User: How does a small helical binder grip a site where greasy side chains sit among charges and exposed backbone? The target is a transposase IS111A/IS1328/IS1533 N-terminal domain-containing protein, and the design is a 69-residue minibinder.

Target: MIIIGCDFHPSWQQVAWLDRETGETGEQKLVHGSGEAQPFYKQLPRPALVGMEATGNCQWFIELVEDLGHVLWIGDAAQIRASYVRKQKNDRRDAGHILKLLAEGRFPRLWAPDREQRDLR

Starting binder: QPYTEEEQIDTLAANLDIFERRRRARGSLSPLQQELYDDLMREFRRLVKSPARRRRIMRRAAARRRRAQ

Predicted complex (target, then binder):
Amino acid sequence: MIIIGCDFHPSWQQVAWLDRETGETGEQKLVHGSGEAQPFYKQLPRPALVGMEATGNCQWFIELVEDLGHVLWIGDAAQIRASYVRKQKNDRRDAGHILKLLAEGRFPRLWAPDREQRDLR
Amino acid sequence: QPYTEEEQIDTLAANLDIFERRRRARGSLSPLQQELYDDLMREFRRLVKSPARRRRIMRRAAARRRRAQ
């Protein structure tokens, strides 16, 4: 399974990824306006795990990732930022930092009861 | 929902095992792989203080990966 830390911005994102089968890693910038996100996520083995902070204007990206058969985890921005302070001050929102939290089993995933209630039973 | 401590330890060990085998096969890790390995090892040592227990956990992780292949 490939795990991906995503530093999401409205017009672009930075990703850092680890293939948990081979140990391969990579980093990439994806420009949204030129359509670079879809082909990147489409070519991944399914499912991949994508972690990102809670942020605005990301609904289209959530839908894209989930429609491609991947899992998206939204993390608590305050807890992610708190872990930056322990490591280095200038790594805030770094895709590599989010990847690290995923790989360490420390990603502070938000859980929303309303989402589960809306999934219909 | 947060990971349990046991889930964290298993995740750390699985990812460390992949990097350790890759290093043995290729002689080194890339800068990104090395940085991630060092951070994983630091957290693993924080959660599992006993070197003997760390060795047992790592042997189990390697055995699990071989069976999954």

Model: It has to cover nonpolar surface while finding partners for the polar groups it shields from water. Here binder helix 1 lies mainly against the target loops around Arg20 and Gly105, while helix 2 spans the target strand bearing Thr25 and the helix bearing Lys100. All structures and binding outcomes here are computed, not measured. Each mutant is compared with the baseline, the best design so far.

User: Binder Leu32, in helix 2, rests on target Thr25, Gly26 and Glu27. Is L32F expected to keep, gain or lose binding?

Model: It is likely to gain binding, and becomes the baseline. Phe32 touches target Thr25 and Leu99, so the larger ring may help by bridging strand and helix. Binder Gln8 and Gln33 also gain hydrogen bonds, to the target's Glu104 backbone and Thr25 respectively.

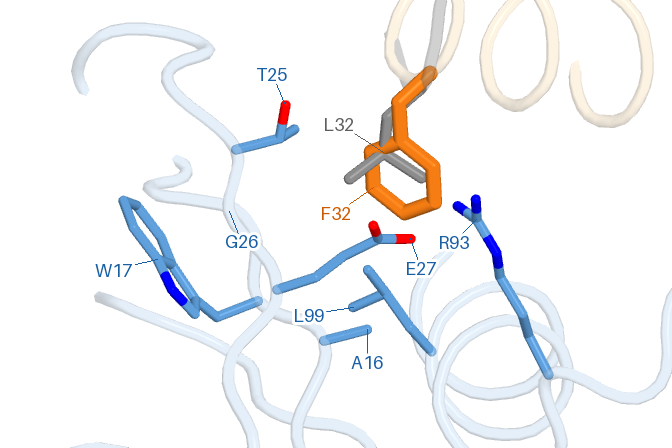
L32F near target Thr25, Glu27 and Leu99, with the old side chain gray, the new one orange and target residues blue. Each close-up shows one of several predicted models, with close polar atoms joined by dashes; the discussion ignores those that don't recur across predictions.

User: Binder Arg22, in helix 1, hydrogen-bonds to the target's Thr22 backbone and touches Gly23 and Glu24. Binder Glu35, in helix 2, pairs with target Lys87 and Lys100. Is binding lost with R22G+E35I?

Model: Yes, predicted binding declines sharply, so the baseline stays. Neither new residue holds a steady contact, and both recently gained hydrogen bonds disappear. Losing the polar contacts probably hurts, and glycine may loosen the helix, but the two effects cannot be separated.

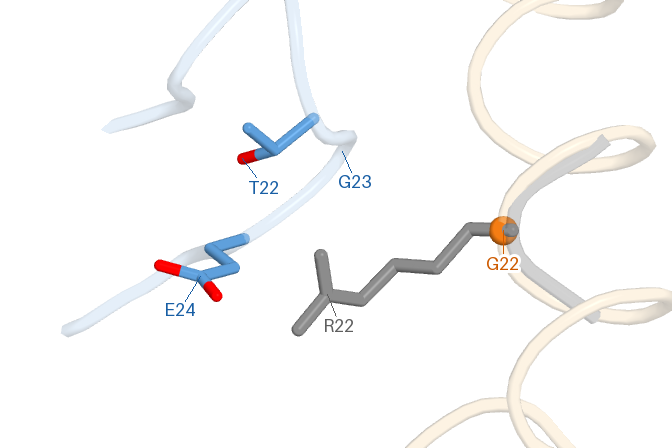
R22G beside target Thr22, Gly23 and Glu24.

User: Assess whether E35D alone, shortening that partner of the two target lysines, is likely to gain or lose affinity.

Model: Likely neither; affinity probably holds, and the change is not adopted. Asp35 keeps only the salt bridge to target Lys87, suggesting that reaching both lysines is unnecessary.

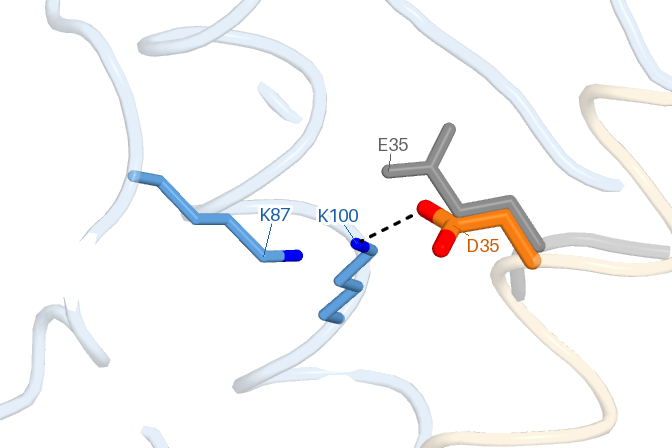
E35D with target Lys87 and Lys100.

User: Binder Ile18, in helix 1, leans on target Arg20. Should I expect I18V to keep, gain or lose binding?

Model: A gain is predicted, and the change is carried forward. Val18 touches target Thr22 as well as Arg20, perhaps because a smaller side chain settles closer to the loop.

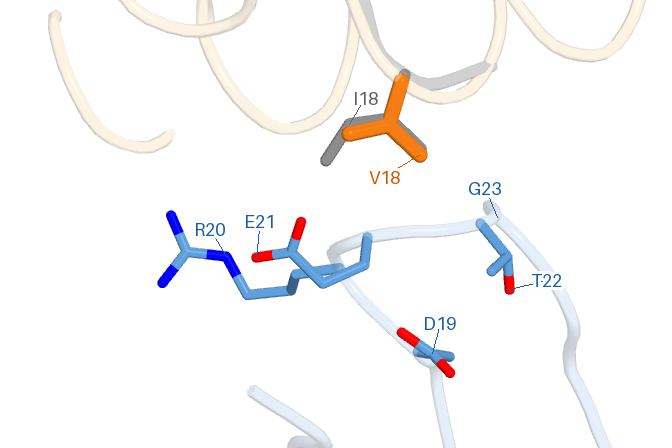
I18V beside the target segment from Asp19 to Gly23.

User: Binder Thr11, in helix 1, touches target Gly105, while binder Arg59, in helix 3, has no steady contact. Is binding lost with T11I+R59A?

Model: No, it is predicted to improve, and both changes join the baseline. Ile11 still touches target Gly105, and Ala59 stays off the interface. A more hydrophobic cover for the glycine may help, but the contacts do not show which change matters.

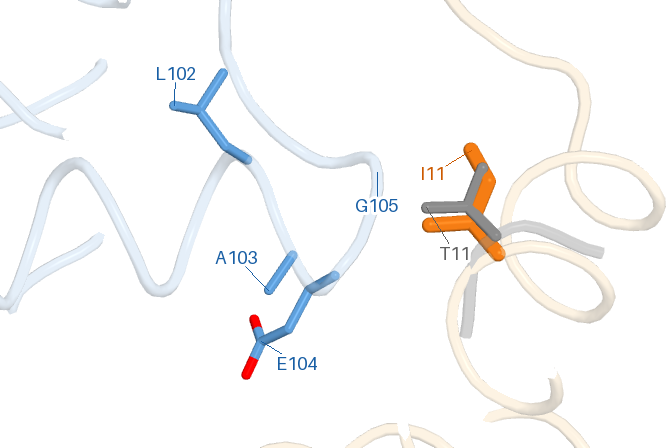
T11I near target Ala103, Glu104 and Gly105.

User: Binder Arg22 now has a salt bridge to target Glu24 alongside its backbone hydrogen bond and packing. Assess R22I for a gain or loss of affinity.

Model: It is likely to lose a great deal, and is dropped. Ile22 reaches only target Gly23, while binder Phe19 loses that glycine and binder Gln33 loses target Thr25. Arginine's length and polar tip appear to secure this edge of the site.

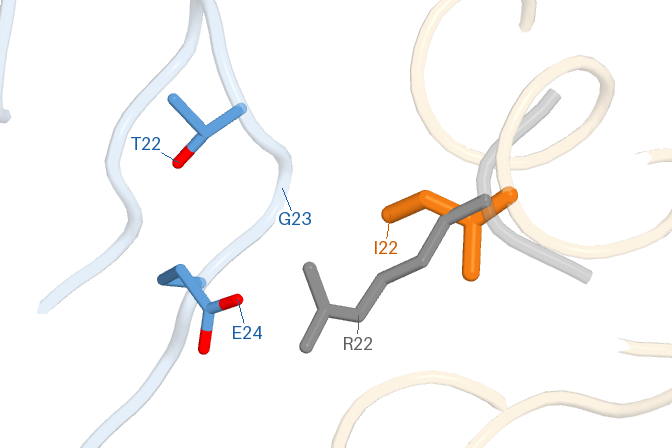
R22I with target Thr22, Gly23 and Glu24.

User: Binder Phe19 contacts target Leu18, Gly23 and Thr25, and binder Asp39 touches target Lys100. Binder Leu16 and Glu35 have no steady contact in this baseline. Is L16I+F19L+E35D+D39S expected to keep, gain or lose binding?

Model: It is likely to gain binding, and all four changes are kept. In helix 1, Ile16 makes no steady contact and Leu19 touches only target Gly23. In helix 2, Asp35 pairs with target Lys100, while Ser39 touches that lysine and hydrogen-bonds to target Glu104. Binder Asn15 now reaches target Leu18, and binder Val18 adds target Glu21 and Gly23.

Replacing an acid near target Glu104 with a hydroxyl is a plausible benefit, though no single change can take the credit.

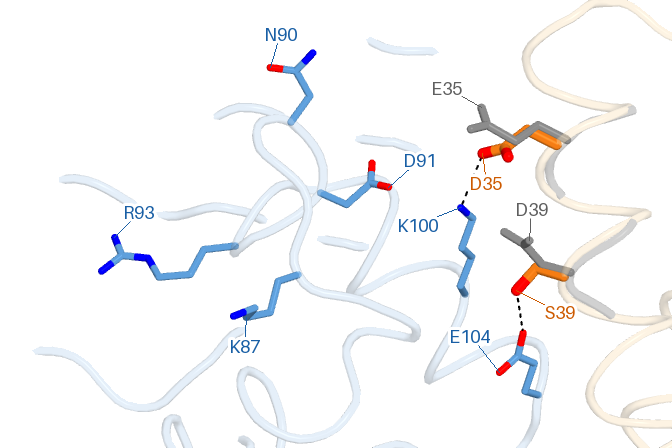
D39S and E35D with target Lys87, Lys100 and Glu104.

User: Binder Gln8, in helix 1, hydrogen-bonds to the target's Glu104 backbone and touches Gly105. Is binding lost with Q8N?

Model: Yes, modelled binding declines, so Gln8 stays. Asn8 still touches target Gly105 but lacks the hydrogen bond, probably because it is one carbon shorter. Binder Tyr3 and Ile11 lose that glycine, and binder Arg21 loses a hydrogen bond to the target's Glu21 backbone.

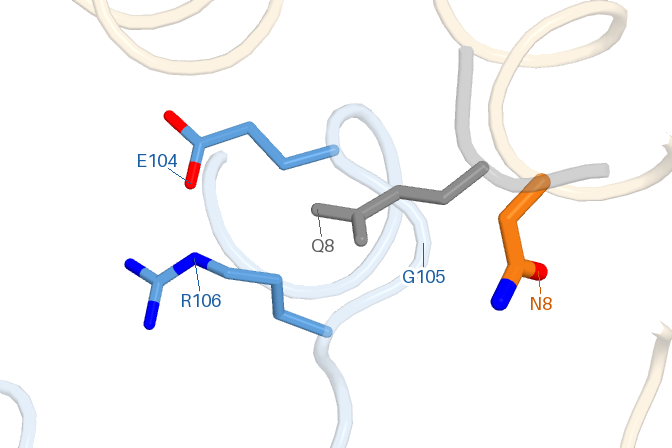
Q8N beside target Glu104, Gly105 and Arg106.

User: Assess the likely affinity of Q8D+L19P+F32S+E43D. Besides binder Gln8, it replaces Leu19, on target Gly23; Phe32, now on target Ala16, Thr25, Glu27 and Leu99; and Glu43 of helix 2, close to target Glu104.

Model: A large loss is likely, and the baseline stands. The mutant cannot be placed reliably on the target, so there are no contacts to interpret. Proline may disrupt helix 1 and serine gives up the ring's packing surface, but both explanations are inferences.

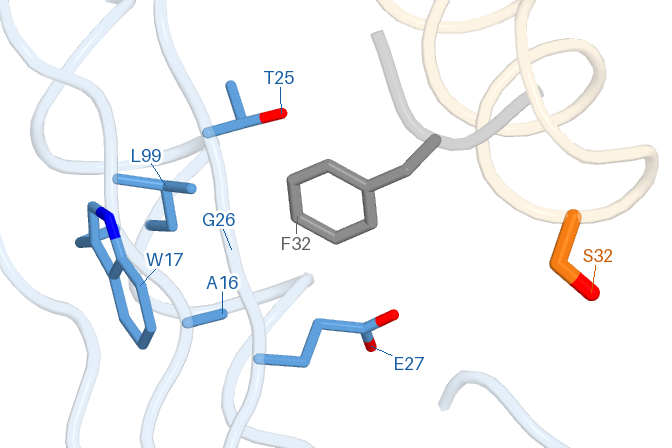
F32S, with the mutant laid onto the baseline's pose, near target Ala16, Thr25, Glu27 and Leu99.

User: Binder Gln33, in helix 2, touches and hydrogen-bonds to target Thr25. Would Q33T keep, gain or lose binding?

Model: It is likely to keep it, leaving the baseline unchanged. Thr33 makes both contacts, so its hydroxyl apparently stands in for the amide.

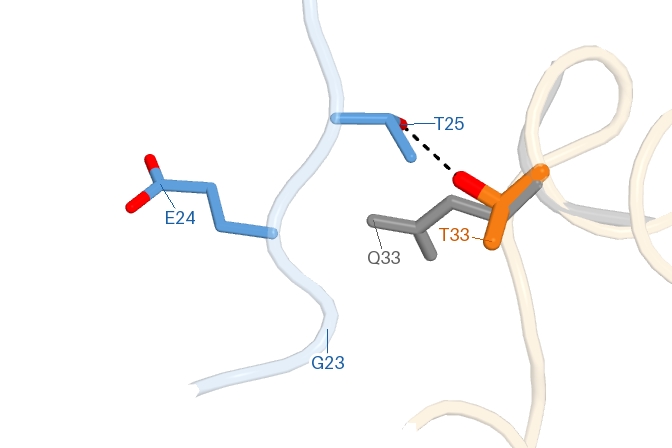
Q33T beside target Gly23, Glu24 and Thr25.

User: Binder Tyr3, in the opening loop, lies against target Trp73 and Gly105, while binder Arg42, in helix 2, has no steady partner. Is binding lost with Y3I+R42M?

Model: No, it is predicted to be preserved, though neither change is adopted. Ile3 retains only target Gly105, and Met42 stays unengaged. The contact with target Trp73 seems dispensable.

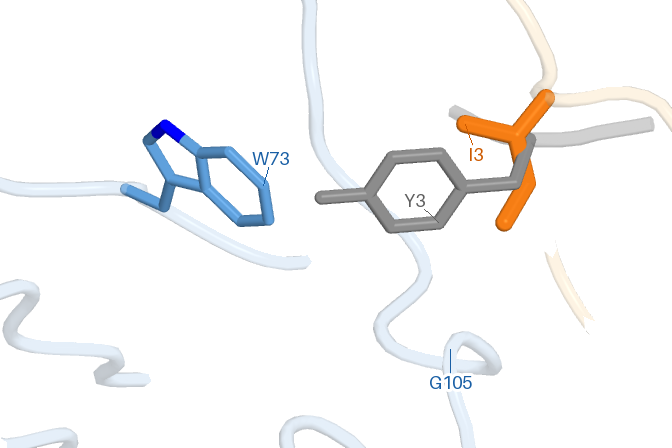
Y3I with target Trp73 and Gly105.

User: Binder Gln1 grazes target Gly105 and Phe107, and binder Ala14 grazes target Arg20. Binder Arg22 lies on target Gly23 and Glu24, and binder Leu36, in helix 2, on target Leu18 and Lys100. Assess whether Q1F+A14E+R22S+L36A gains or loses affinity.

Model: It is likely to lose affinity, and is set aside. Phe1 and Ala36 have no steady contacts, and Ser22 only brushes target Thr22 and Gly23. New salt bridges join binder Glu14 to target Arg20 and binder Arg26 to target Glu24, but they apparently fail to repay the lost packing.

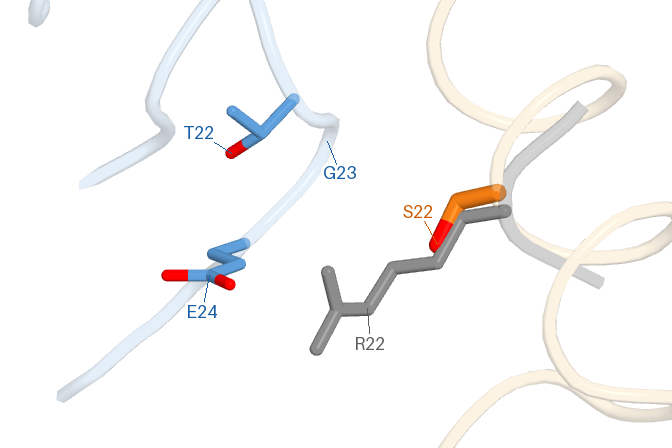
R22S near target Thr22, Gly23 and Glu24.

User: With binder Leu36 resting on target Leu18 and Lys100, is L36Y expected to keep, gain or lose binding?

Model: It is likely to lose binding heavily, so leucine stays. Tyr36 hydrogen-bonds to the target's Gly96 backbone and touches Gly96, Leu99 and Lys100, but leaves Leu18. Binder Val18 loses target Thr22 and Gly23, and binder Phe32 loses target Ala16. The bulky ring may push the binder out of its close fit.

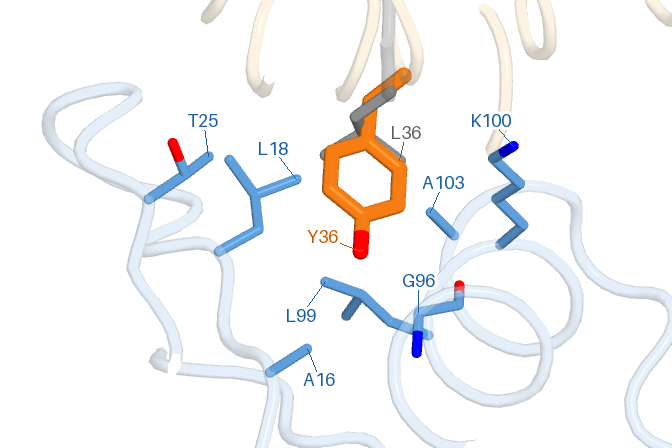
L36Y among target Leu18, Gly96, Leu99 and Lys100.

User: Binder Gln33 hydrogen-bonds to target Thr25, and binder Glu43 sits against the like-charged target Glu104. Is binding lost with Q33M+E43D?

Model: Yes, predicted binding falls steeply, and neither change is kept. Met33 touches target Thr25 without the hydrogen bond. Asp43 remains near target Glu104 and pairs with target Arg106, which also has binder Arg46's like charge nearby. Binder Val18 and Leu19 lose contacts along target Glu21 to Gly23. The missing hydrogen bond may contribute, since Thr33 preserves it without penalty, but neither change is tested alone.

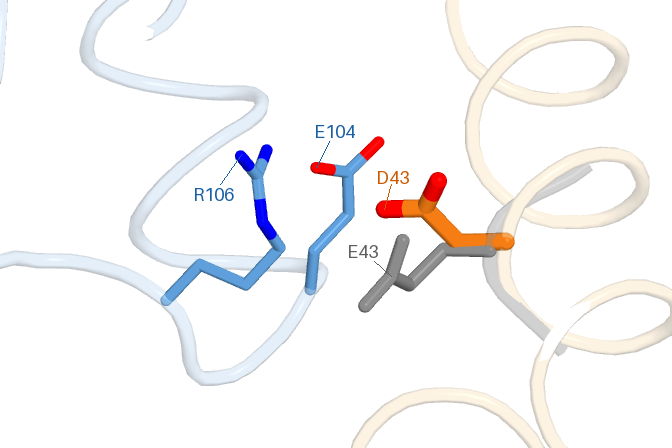
E43D with target Glu104 and Arg106.

User: Binder Asp35 pairs with target Lys100, while binder Leu36 touches that lysine and target Leu18. Assess D35V+L36M for a gain or loss of affinity.

Model: A loss is likely, so the baseline holds. Val35 only skims target Lys100, and Met36 touches target Leu99 and Lys100 but not Leu18. Binder Asn15 also loses target Leu18, and binder Ser39 loses the lysine. Either the missing salt bridge or the shifted packing could be responsible.

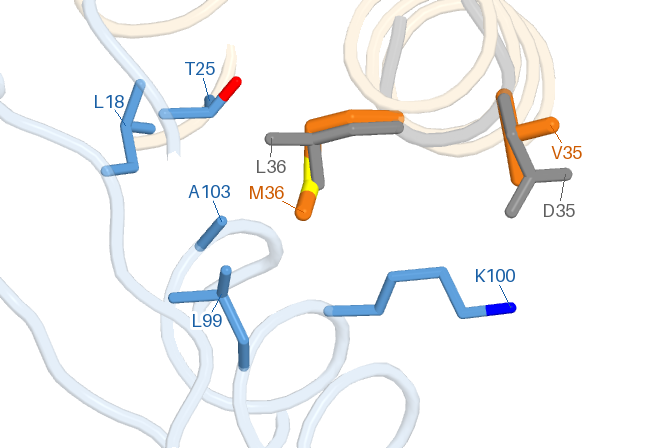
L36M and D35V near target Leu18, Leu99 and Lys100.

User: Binder Leu40, in helix 2, covers target Ala103 and Glu104. Would L40V keep, gain or lose binding?

Model: It is likely to keep it, and is not carried forward. Val40 touches only target Ala103, and binder Leu19 slips off target Gly23. A smaller hydrophobic side chain seems sufficient here.

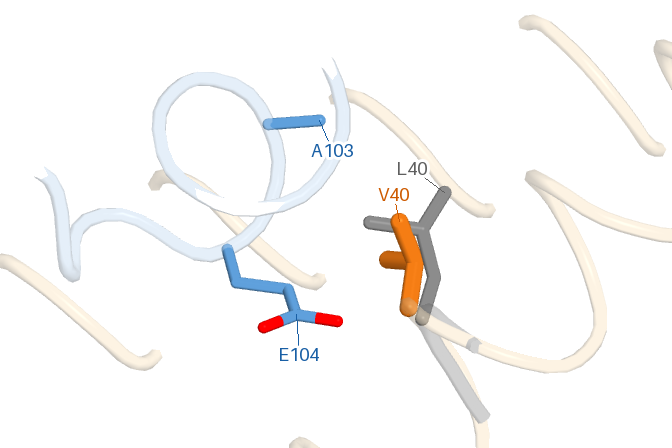
L40V beside target Ala103 and Glu104.

User: Which design is best overall, and what does this target want?

Model: The best carries T11I+L16I+I18V+F19L+L32F+E35D+D39S+R59A. It is predicted to bind far better than the start, with a confidently modelled interface.

Its sequence: QPYTEEEQIDILAANIDVLERRRRARGSLSPFQQDLYDSLMREFRRLVKSPARRRRIMARAAARRRRAQ

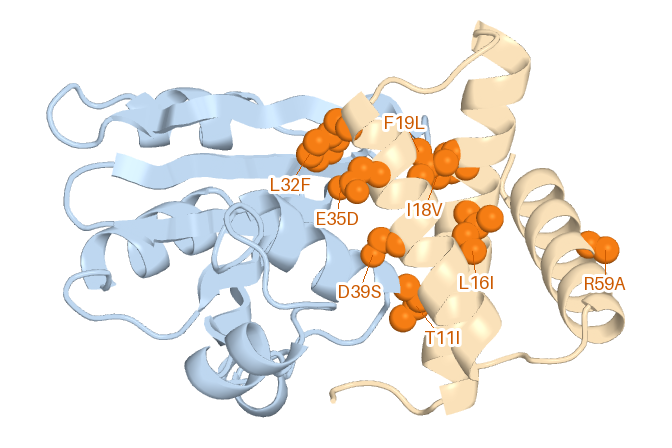
The final complex, with the target pale blue, the binder pale orange and side chains that differ from the start as orange spheres.

On binder helix 1, the predictions favor reach at the ends of the contact patch: glutamine at 8 for the target's Glu104 backbone, and arginine at 22 along target Gly23 and Glu24. Between them, compact valine at 18 suits the target's Arg20 loop. Binder Ile11, Leu12 and Asn15 also contact the target, though their individual worth is untested.

On helix 2, they favor phenylalanine at 32 to span strand and helix, a hydrogen-bonding side chain at 33 for target Thr25, and leucine at 36 against target Leu18. An acid at 35 and serine at 39 complement target Lys100 and Glu104, with support only from combined changes. Binder positions 3 and 40 tolerate smaller hydrophobic residues.

The predictions argue against shortening binder Gln8, giving up Arg22 or putting tyrosine at 36 and, less certainly, against other replacements at 36 or proline within helix 1. A new hydrogen bond or salt bridge is not expected to help when the surrounding fit is lost.